# Nanobody variants against an actinomycete carrier domain

The nanobody covered a largely helical surface of a carrier domain-containing protein from Actinomycetes. This surface mixed aromatic and aliphatic side chains with a serine and several acidic residues. All structures and outcomes were computational, each verdict resting on a predicted interface rather than an experiment.

Target sequence: MKVSTQDQVAAVWRELLEVDTVAVDEDFFELGGHSMLAVQVLYRLTELTGVELELEDFFELGTVAEVAAELDRLRAGRPAAEPVFEGEL

Starting nanobody: DVQLVESGGGLVQAGGSLRLSCAASGFTISEDLMYWGRQAPGKGREWVSGIAGSRGVTAYASSVKGRFTISRDNAKNTLYLQMNNLKPEDTALYYCARLDLSDGARFSEELTHWGQGTQVTVSS

Predicted structure:
Amino acid sequence: MKVSTQDQVAAVWRELLEVDTVAVDEDFFELGGHSMLAVQVLYRLTELTGVELELEDFFELGTVAEVAAELDRLRAGRPAAEPVFEGEL
Amino acid sequence: DVQLVESGGGLVQAGGSLRLSCAASGFTISEDLMYWGRQAPGKGREWVSGIAGSRGVTAYASSVKGRFTISRDNAKNTLYLQMNNLKPEDTALYYCARLDLSDGARFSEELTHWGQGTQVTVSS
Repeated sequence: MKVSTQDQVAAVWRELLEVDTVAVDEDFFELGGHSMLAVQVLYRLTELTGVELELEDFFELGTVAEVAAELDRLRAGRPAAEPVFEGEL
Repeated sequence: DVQLVESGGGLVQAGGSLRLSCAASGFTISEDLMYWGRQAPGKGREWVSGIAGSRGVTAYASSVKGRFTISRDNAKNTLYLQMNNLKPEDTALYYCARLDLSDGARFSEELTHWGQGTQVTVSS
């Protein structure tokens, strides 16, 4: 079963914001997000994708769609790597 | 030794304005996530606004967007919240907070530092 980056990001938004659905173009902070929750989102996304997104870029991107596109762009520009790290998760 | 000291609160009539300050010491605010939160009587804490990174990218809760402006003066190591068109529901203890992201984003939730807060009371 194939899961897109956008589907992964949307699932993280739904989990951490505790909502049933999320529009992919709706801003994280308008959905009830906040600074500490944004940090938790970034941790989960790094775990899932192996790509570290800076928090100020997350603030600027703001939506599931924009975050997913940036993660894909960064992933395409990286050398092949082992799974995300620190070993477990 | 990290310290955050808020000031500038007070009593103001609805429709009025107030500017809060948060003097930071023990770290440089220009590279961290800084944010304002508030706690109204009998309610939980509510995030209000944040400013992140060297570019100073800002974000706001929908309840204050268009009325409040977060900013910082890196030379004075001080965070500000300009609050305009104040409403009685803005009445709360306002506090600033720091999340230190310089040492490890994966574990940054353990690095939040909080100020003691400054009271804002908006009368109708």

Residues were numbered sequentially along each chain, not by an antibody scheme. Each step added mutations to the template, the best design up to that point, and was compared with it.

## CDR2 and the flanking loops

Step 1 combined Ser54→Glu with Arg106→Pro and left predicted binding about the same. Binder position 54 kept its backbone hydrogen bond to target Glu56, an interaction that need not depend on the side chain. The proline lay against target Tyr43, as the arginine had, and also reached Val39. Neither mutation was retained.

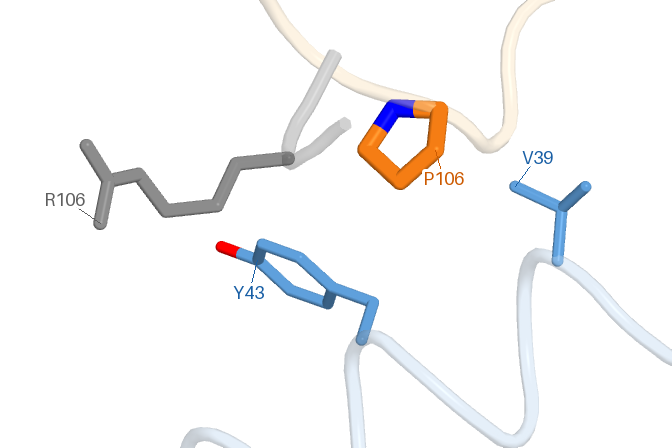
Arg106→Pro beside target Val39 and Tyr43, with the old binder laid onto the new pose, the old side chain in gray, the new one in orange and target residues in blue. Throughout, dashed lines are the polar contacts of just the one model drawn; the text goes by what most predictions agree on, which may be fewer bonds.

With Gly50→Tyr and Ala105→Lys in step 2, the modelled interface deteriorated. Binder Gly50 had grazed target Ser35 and Phe59, while binder Ala105 had no consistent partner. The variant could not be placed reliably, so crowding by the tyrosine ring was only an inference.

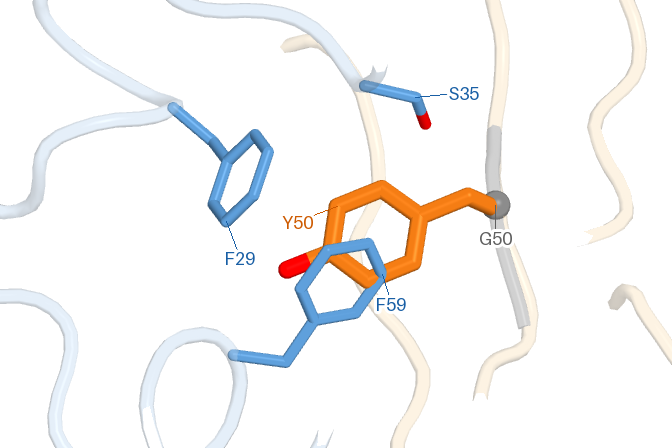
Gly50→Tyr near target Phe29, Ser35 and Phe59, with the variant superimposed on the template's pose.

Step 3, Tyr35→Ser with Arg55→Leu, ranked lower. In the template, binder Tyr35 rested on target Ser35, and binder Arg55 formed salt bridges with target Glu56, Asp57 and Glu60. The new pose was uncertain, but leucine cannot pair with this acidic cluster, and shrinking the tyrosine may also have mattered.

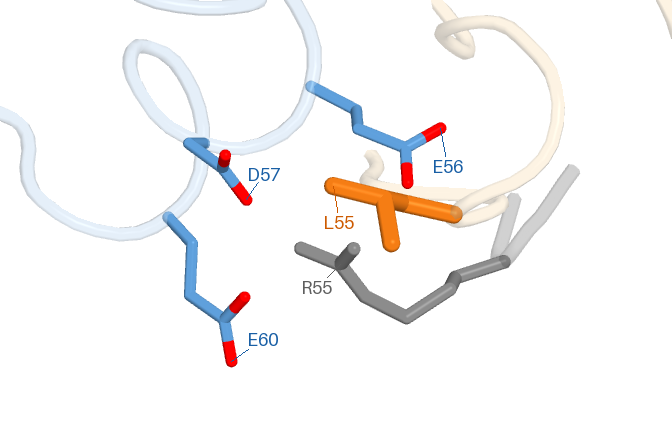
Arg55→Leu near target Glu56, Asp57 and Glu60, overlaid on the template's pose.

Val57→Leu and Arg106→Gly weakened predicted binding in step 4. The valine had fitted against target Glu56, Phe59 and Glu60, and the arginine against target Tyr43. No dependable pose emerged; leucine may have been too long for its site, or glycine may have cost packing and loosened CDR3.

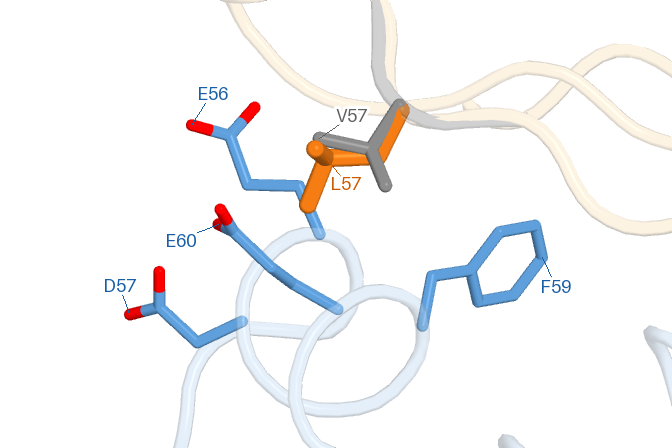
Val57→Leu among target Glu56, Asp57, Phe59 and Glu60, overlaid on the template's pose.

In step 5, Ala52→Leu and Arg55→Leu decreased predicted affinity. Binder Ala52 had sat against target Glu56 and Phe59, where leucine might not fit. The arginine's charge was removed at the same time, and without a credible pose the two effects could not be separated.

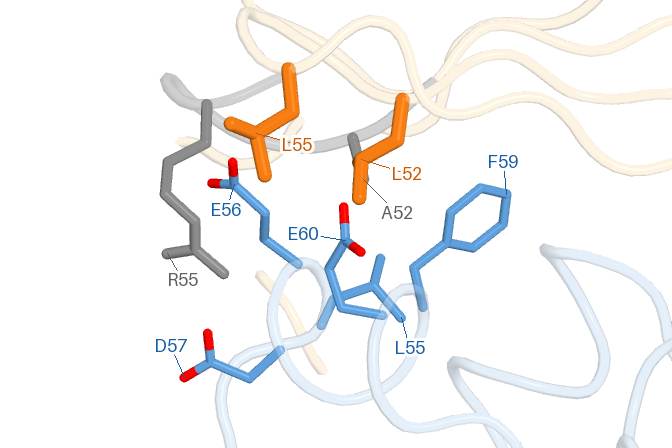
Ala52→Leu and Arg55→Leu with target Leu55, Glu56, Asp57, Phe59 and Glu60.

Step 6 paired Gly50→Leu with Arg55→Lys, and the predicted effect was negative. Lysine preserved the charge but lacked the broad guanidinium group with which arginine can engage several carboxylates. Leucine added bulk where glycine had approached target Ser35 and Phe59. Either could have been responsible, as the binding geometry was unresolved.

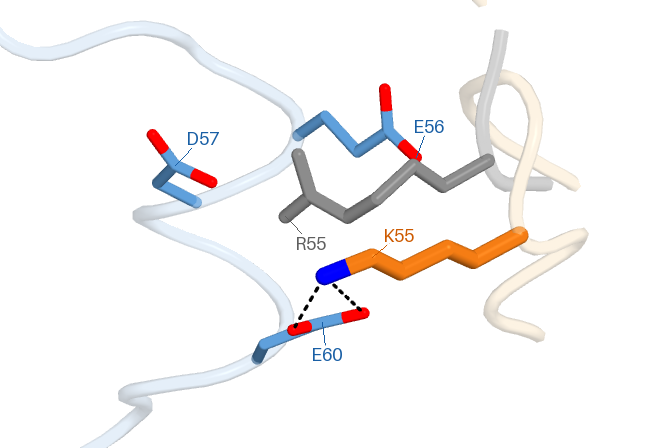
Arg55→Lys with target Glu56, Asp57 and Glu60.

The variant of step 7, carrying Arg55→His and Ala59→Met, ranked lower. Its placement was doubtful, but histidine, shorter and mostly neutral, seemed a poor substitute at the acidic cluster. Methionine may also have overfilled the space where binder Ala59 met target Phe29 and Phe59.

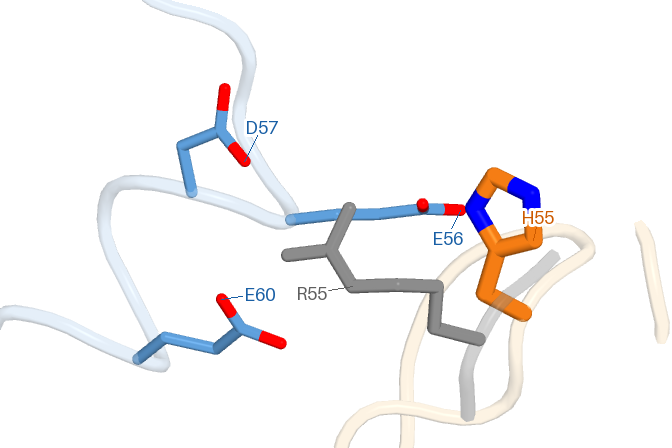
Arg55→His beside target Glu56, Asp57 and Glu60.

Step 8 introduced Gly53→Met and Ser108→Ile, and predicted binding was weaker. Binder Gly53 had only brushed target Glu56, and binder Ser108 had no regular contact. These sparse contacts did not explain the result, and the variant gave no trustworthy pose.

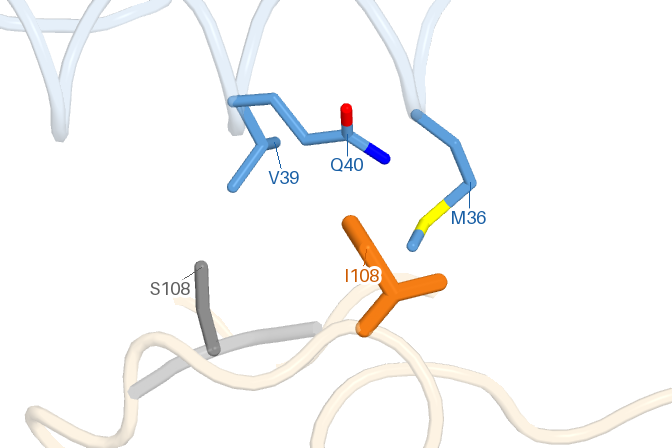
Ser108→Ile near target Met36, Val39 and Gln40, superimposed on the template's pose.

After Ala52→Ser and Leu99→Ile in step 9, the modelled interface deteriorated. Serine put a hydroxyl where alanine had touched target Glu56 and Phe59, while isoleucine reshaped a side chain that had lain on target Met36 and Val39. An unsatisfied polar group and poorer packing were both plausible, but the pose was too uncertain to tell.

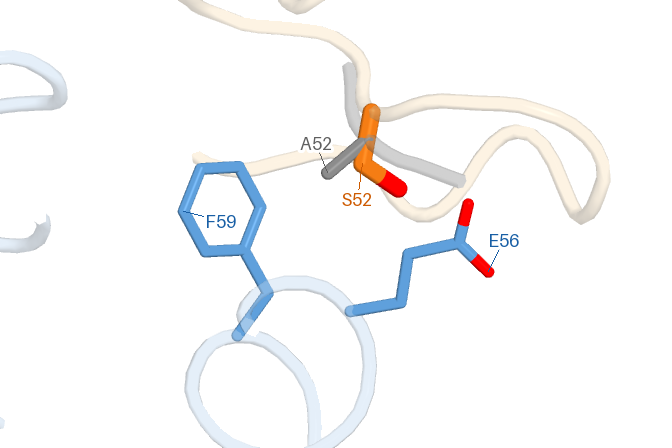
Ala52→Ser with target Glu56 and Phe59.

Step 10 brought Arg55→Lys together with Arg106→Gly, and predicted affinity decreased. These arginines had engaged the target's acidic cluster and Tyr43, respectively, and the variant had no well-defined orientation. Each mutation had already appeared in a lower-ranking pair, but neither had been tested alone.

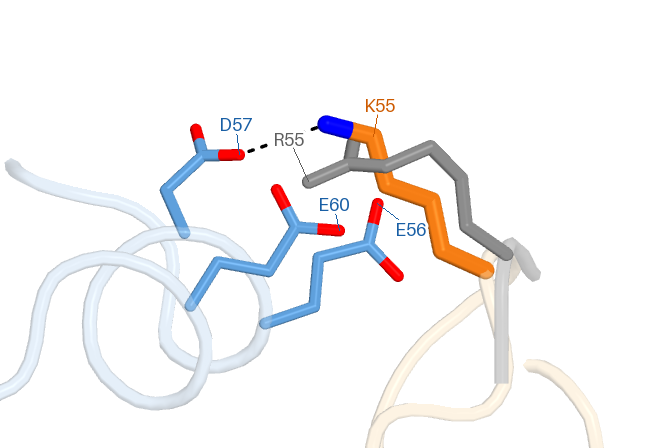
Arg55→Lys next to target Glu56, Asp57 and Glu60.

Ala52→Asn and Arg106→Leu had a negative predicted effect in step 11. Like serine, asparagine may have been too polar to sit beside target Phe59. Whether leucine preserved the contact with target Tyr43 was unknown, because the complex was not modelled with confidence. The starting design therefore remained the template.

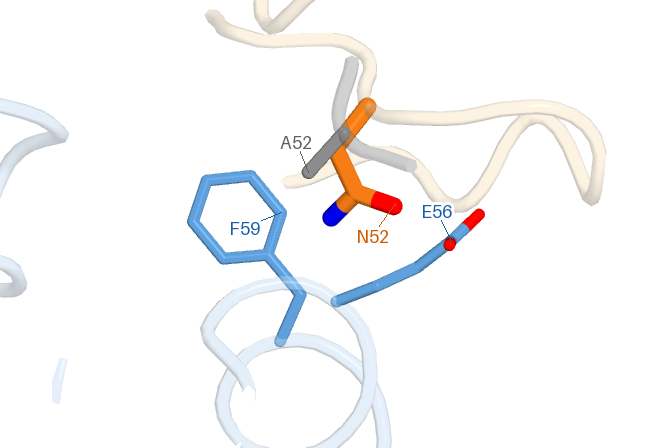
Ala52→Asn beside target Glu56 and Phe59.

## The surface around target Leu55

Step 12 combined Ala52→Val with Ala105→Tyr, and the modelled interface improved. Valine kept alanine's contacts with target Glu56 and Phe59 and added target Leu55, suggesting that a compact nonpolar group suited the site. In CDR3, where alanine had lacked a stable contact, tyrosine lay against target Leu42, Glu54 and Leu55 and hydrogen-bonded to Glu54 and the Leu55 backbone. Binder Phe107 also gained contact with target Met36. Both mutations entered the template, although their separate contributions were unknown.

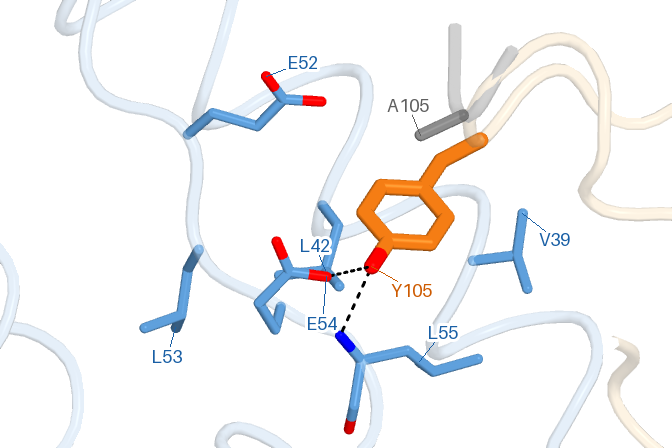
Ala105→Tyr with target Val39, Leu42, Glu52, Leu53, Glu54 and Leu55.

## Target Ser35, Met36 and Glu56

Gly50→Ser and Ser54→Asn strengthened predicted binding in step 13. Where glycine had made only glancing contact, binder Ser50 hydrogen-bonded to target Ser35 and pressed against Phe59, apparently fitting a space too small for tyrosine or leucine. Binder Asn54 formed a backbone hydrogen bond to target Glu56, which the template's Ser54 had only skimmed. Elsewhere, binder Trp47 reached target Met36, and binder Lys65 lost its salt bridge to target Glu30. The pair was carried forward.

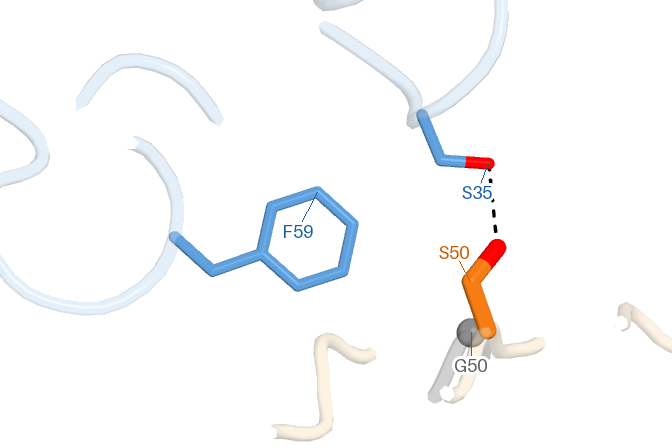
Gly50→Ser with target Ser35 and Phe59.

In step 14, Asn54→Ser and Thr112→Ile left the ranking essentially unchanged. The reversion gave up the backbone hydrogen bond to target Glu56, whereas isoleucine in CDR3 made a contact with target Met36 that threonine had lacked. These changes may have cancelled, or both may have mattered little. The template was kept.

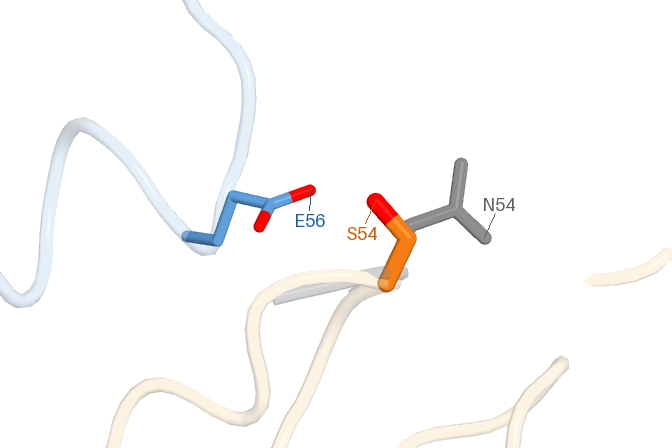
Asn54→Ser beside target Glu56.

Step 15 paired Tyr35→Asn with Thr112→Ile, and predicted affinity increased. In CDR1, the template's tyrosine had leaned on target Met36; asparagine instead hydrogen-bonded to target Ser35. Binder Ile112 and Leu99 gained packing against Met36, while binder Trp47 lost it. A polar partner for the serine and aliphatic partners for the methionine plausibly matched this surface better, though neither mutation was isolated. This variant became the template.

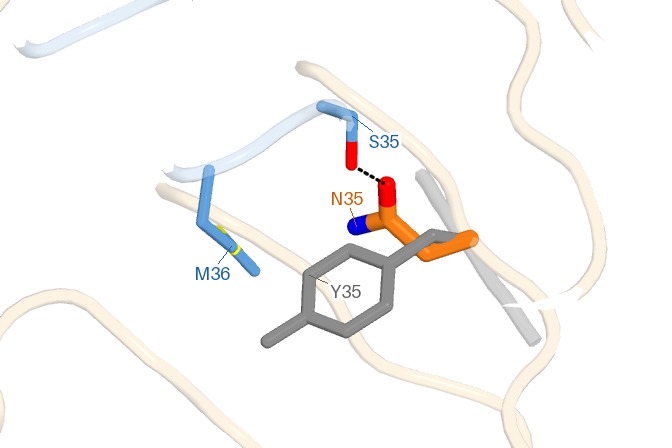
Tyr35→Asn with target Ser35 and Met36.

## CDR2 and CDR3 contacts

With Gly56→Lys and Leu99→Met, the variant of step 16 ranked lower. Methionine touched target Met36 and Val39 just as leucine had, and lysine only grazed target Glu56 from a previously unengaged position. The contacts offered no clear explanation, although glycine may have suited the CDR2 backbone better.

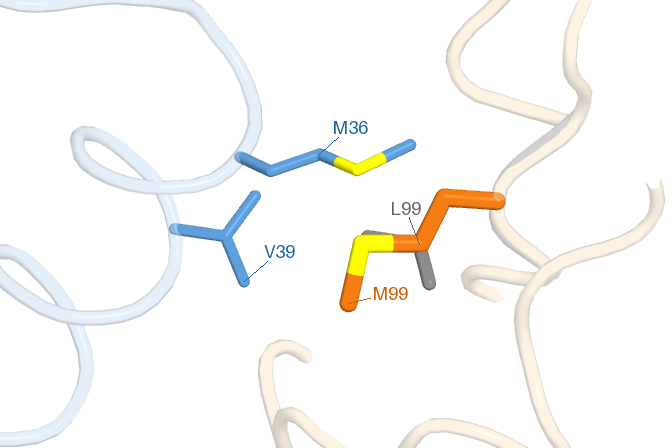
Leu99→Met with target Met36 and Val39.

Step 17 introduced Arg55→Tyr and Gly56→Arg, and predicted binding was far weaker. Binder Arg55 had supplied salt bridges to target Glu56, Asp57 and Glu60, plus packing and a backbone hydrogen bond to Glu56. The variant could not be positioned reliably. An arginine one place along apparently did not substitute, and replacing binder Gly56 may have carried its own cost.

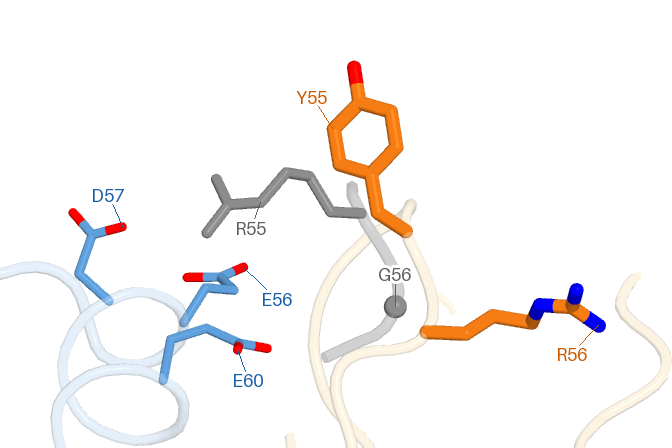
Arg55→Tyr and Gly56→Arg with target Glu56, Asp57 and Glu60.

For Ala59→Val and Tyr105→Lys in step 18, the predicted effect was negative. Valine retained alanine's contacts with target Phe29 and Phe59. Lysine merely brushed target Tyr43, giving up the tyrosine's packing and hydrogen bonds around target Leu42, Glu54 and Leu55. That loss was a plausible cause, but an effect of the valine could not be excluded.

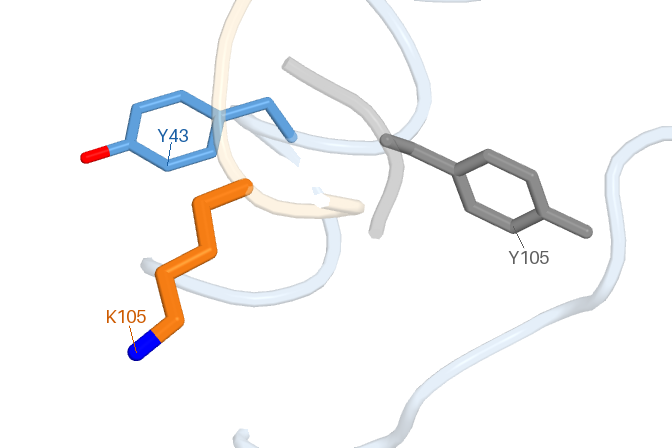
Tyr105→Lys near target Tyr43, with the old binder laid onto the new pose.

## The whole interface

The best design was that of step 15, which carried Tyr35→Asn, Gly50→Ser, Ala52→Val, Ser54→Asn, Ala105→Tyr and Thr112→Ile. It ranked far higher than the start, and its interface was predicted with moderate confidence.

Final nanobody: DVQLVESGGGLVQAGGSLRLSCAASGFTISEDLMNWGRQAPGKGREWVSSIVGNRGVTAYASSVKGRFTISRDNAKNTLYLQMNNLKPEDTALYYCARLDLSDGYRFSEELIHWGQGTQVTVSS

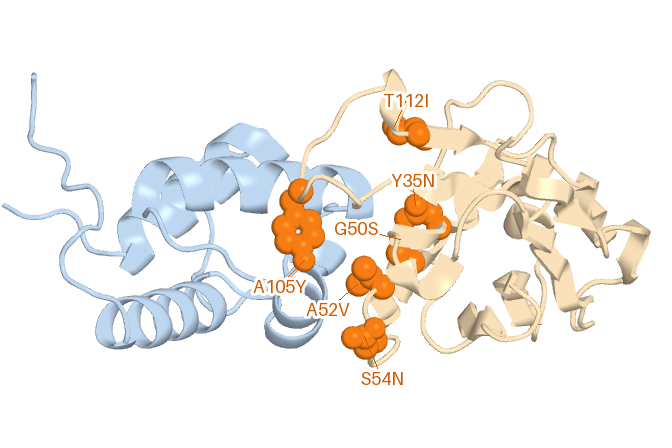
The final complex, with the target in pale blue, the binder in pale orange and side chains that differ from the start as orange spheres.

The predictions favored arginine at binder position 55, facing target Glu56, Asp57 and Glu60, and tyrosine at binder position 105, combining packing with hydrogen bonds at target Glu54 and Leu55. Around target Ser35, they favored hydrogen bonding from binder Asn35, Trp47 and Ser50. Target Phe59 was best matched by the binder's compact, nonpolar Val52, Val57 and Ala59, and target Met36 by its larger Leu99, Phe107 and Ile112.

Because mutations came in pairs, the choices to avoid were inferences. On the binder, the predictions disfavored replacing Arg55, even with lysine, or exchanging Tyr105 for lysine. They also weighed against bulky residues at position 50, leucine or polar residues at 52, enlargement at 57 or 59, and long side chains in place of Gly53 or Gly56.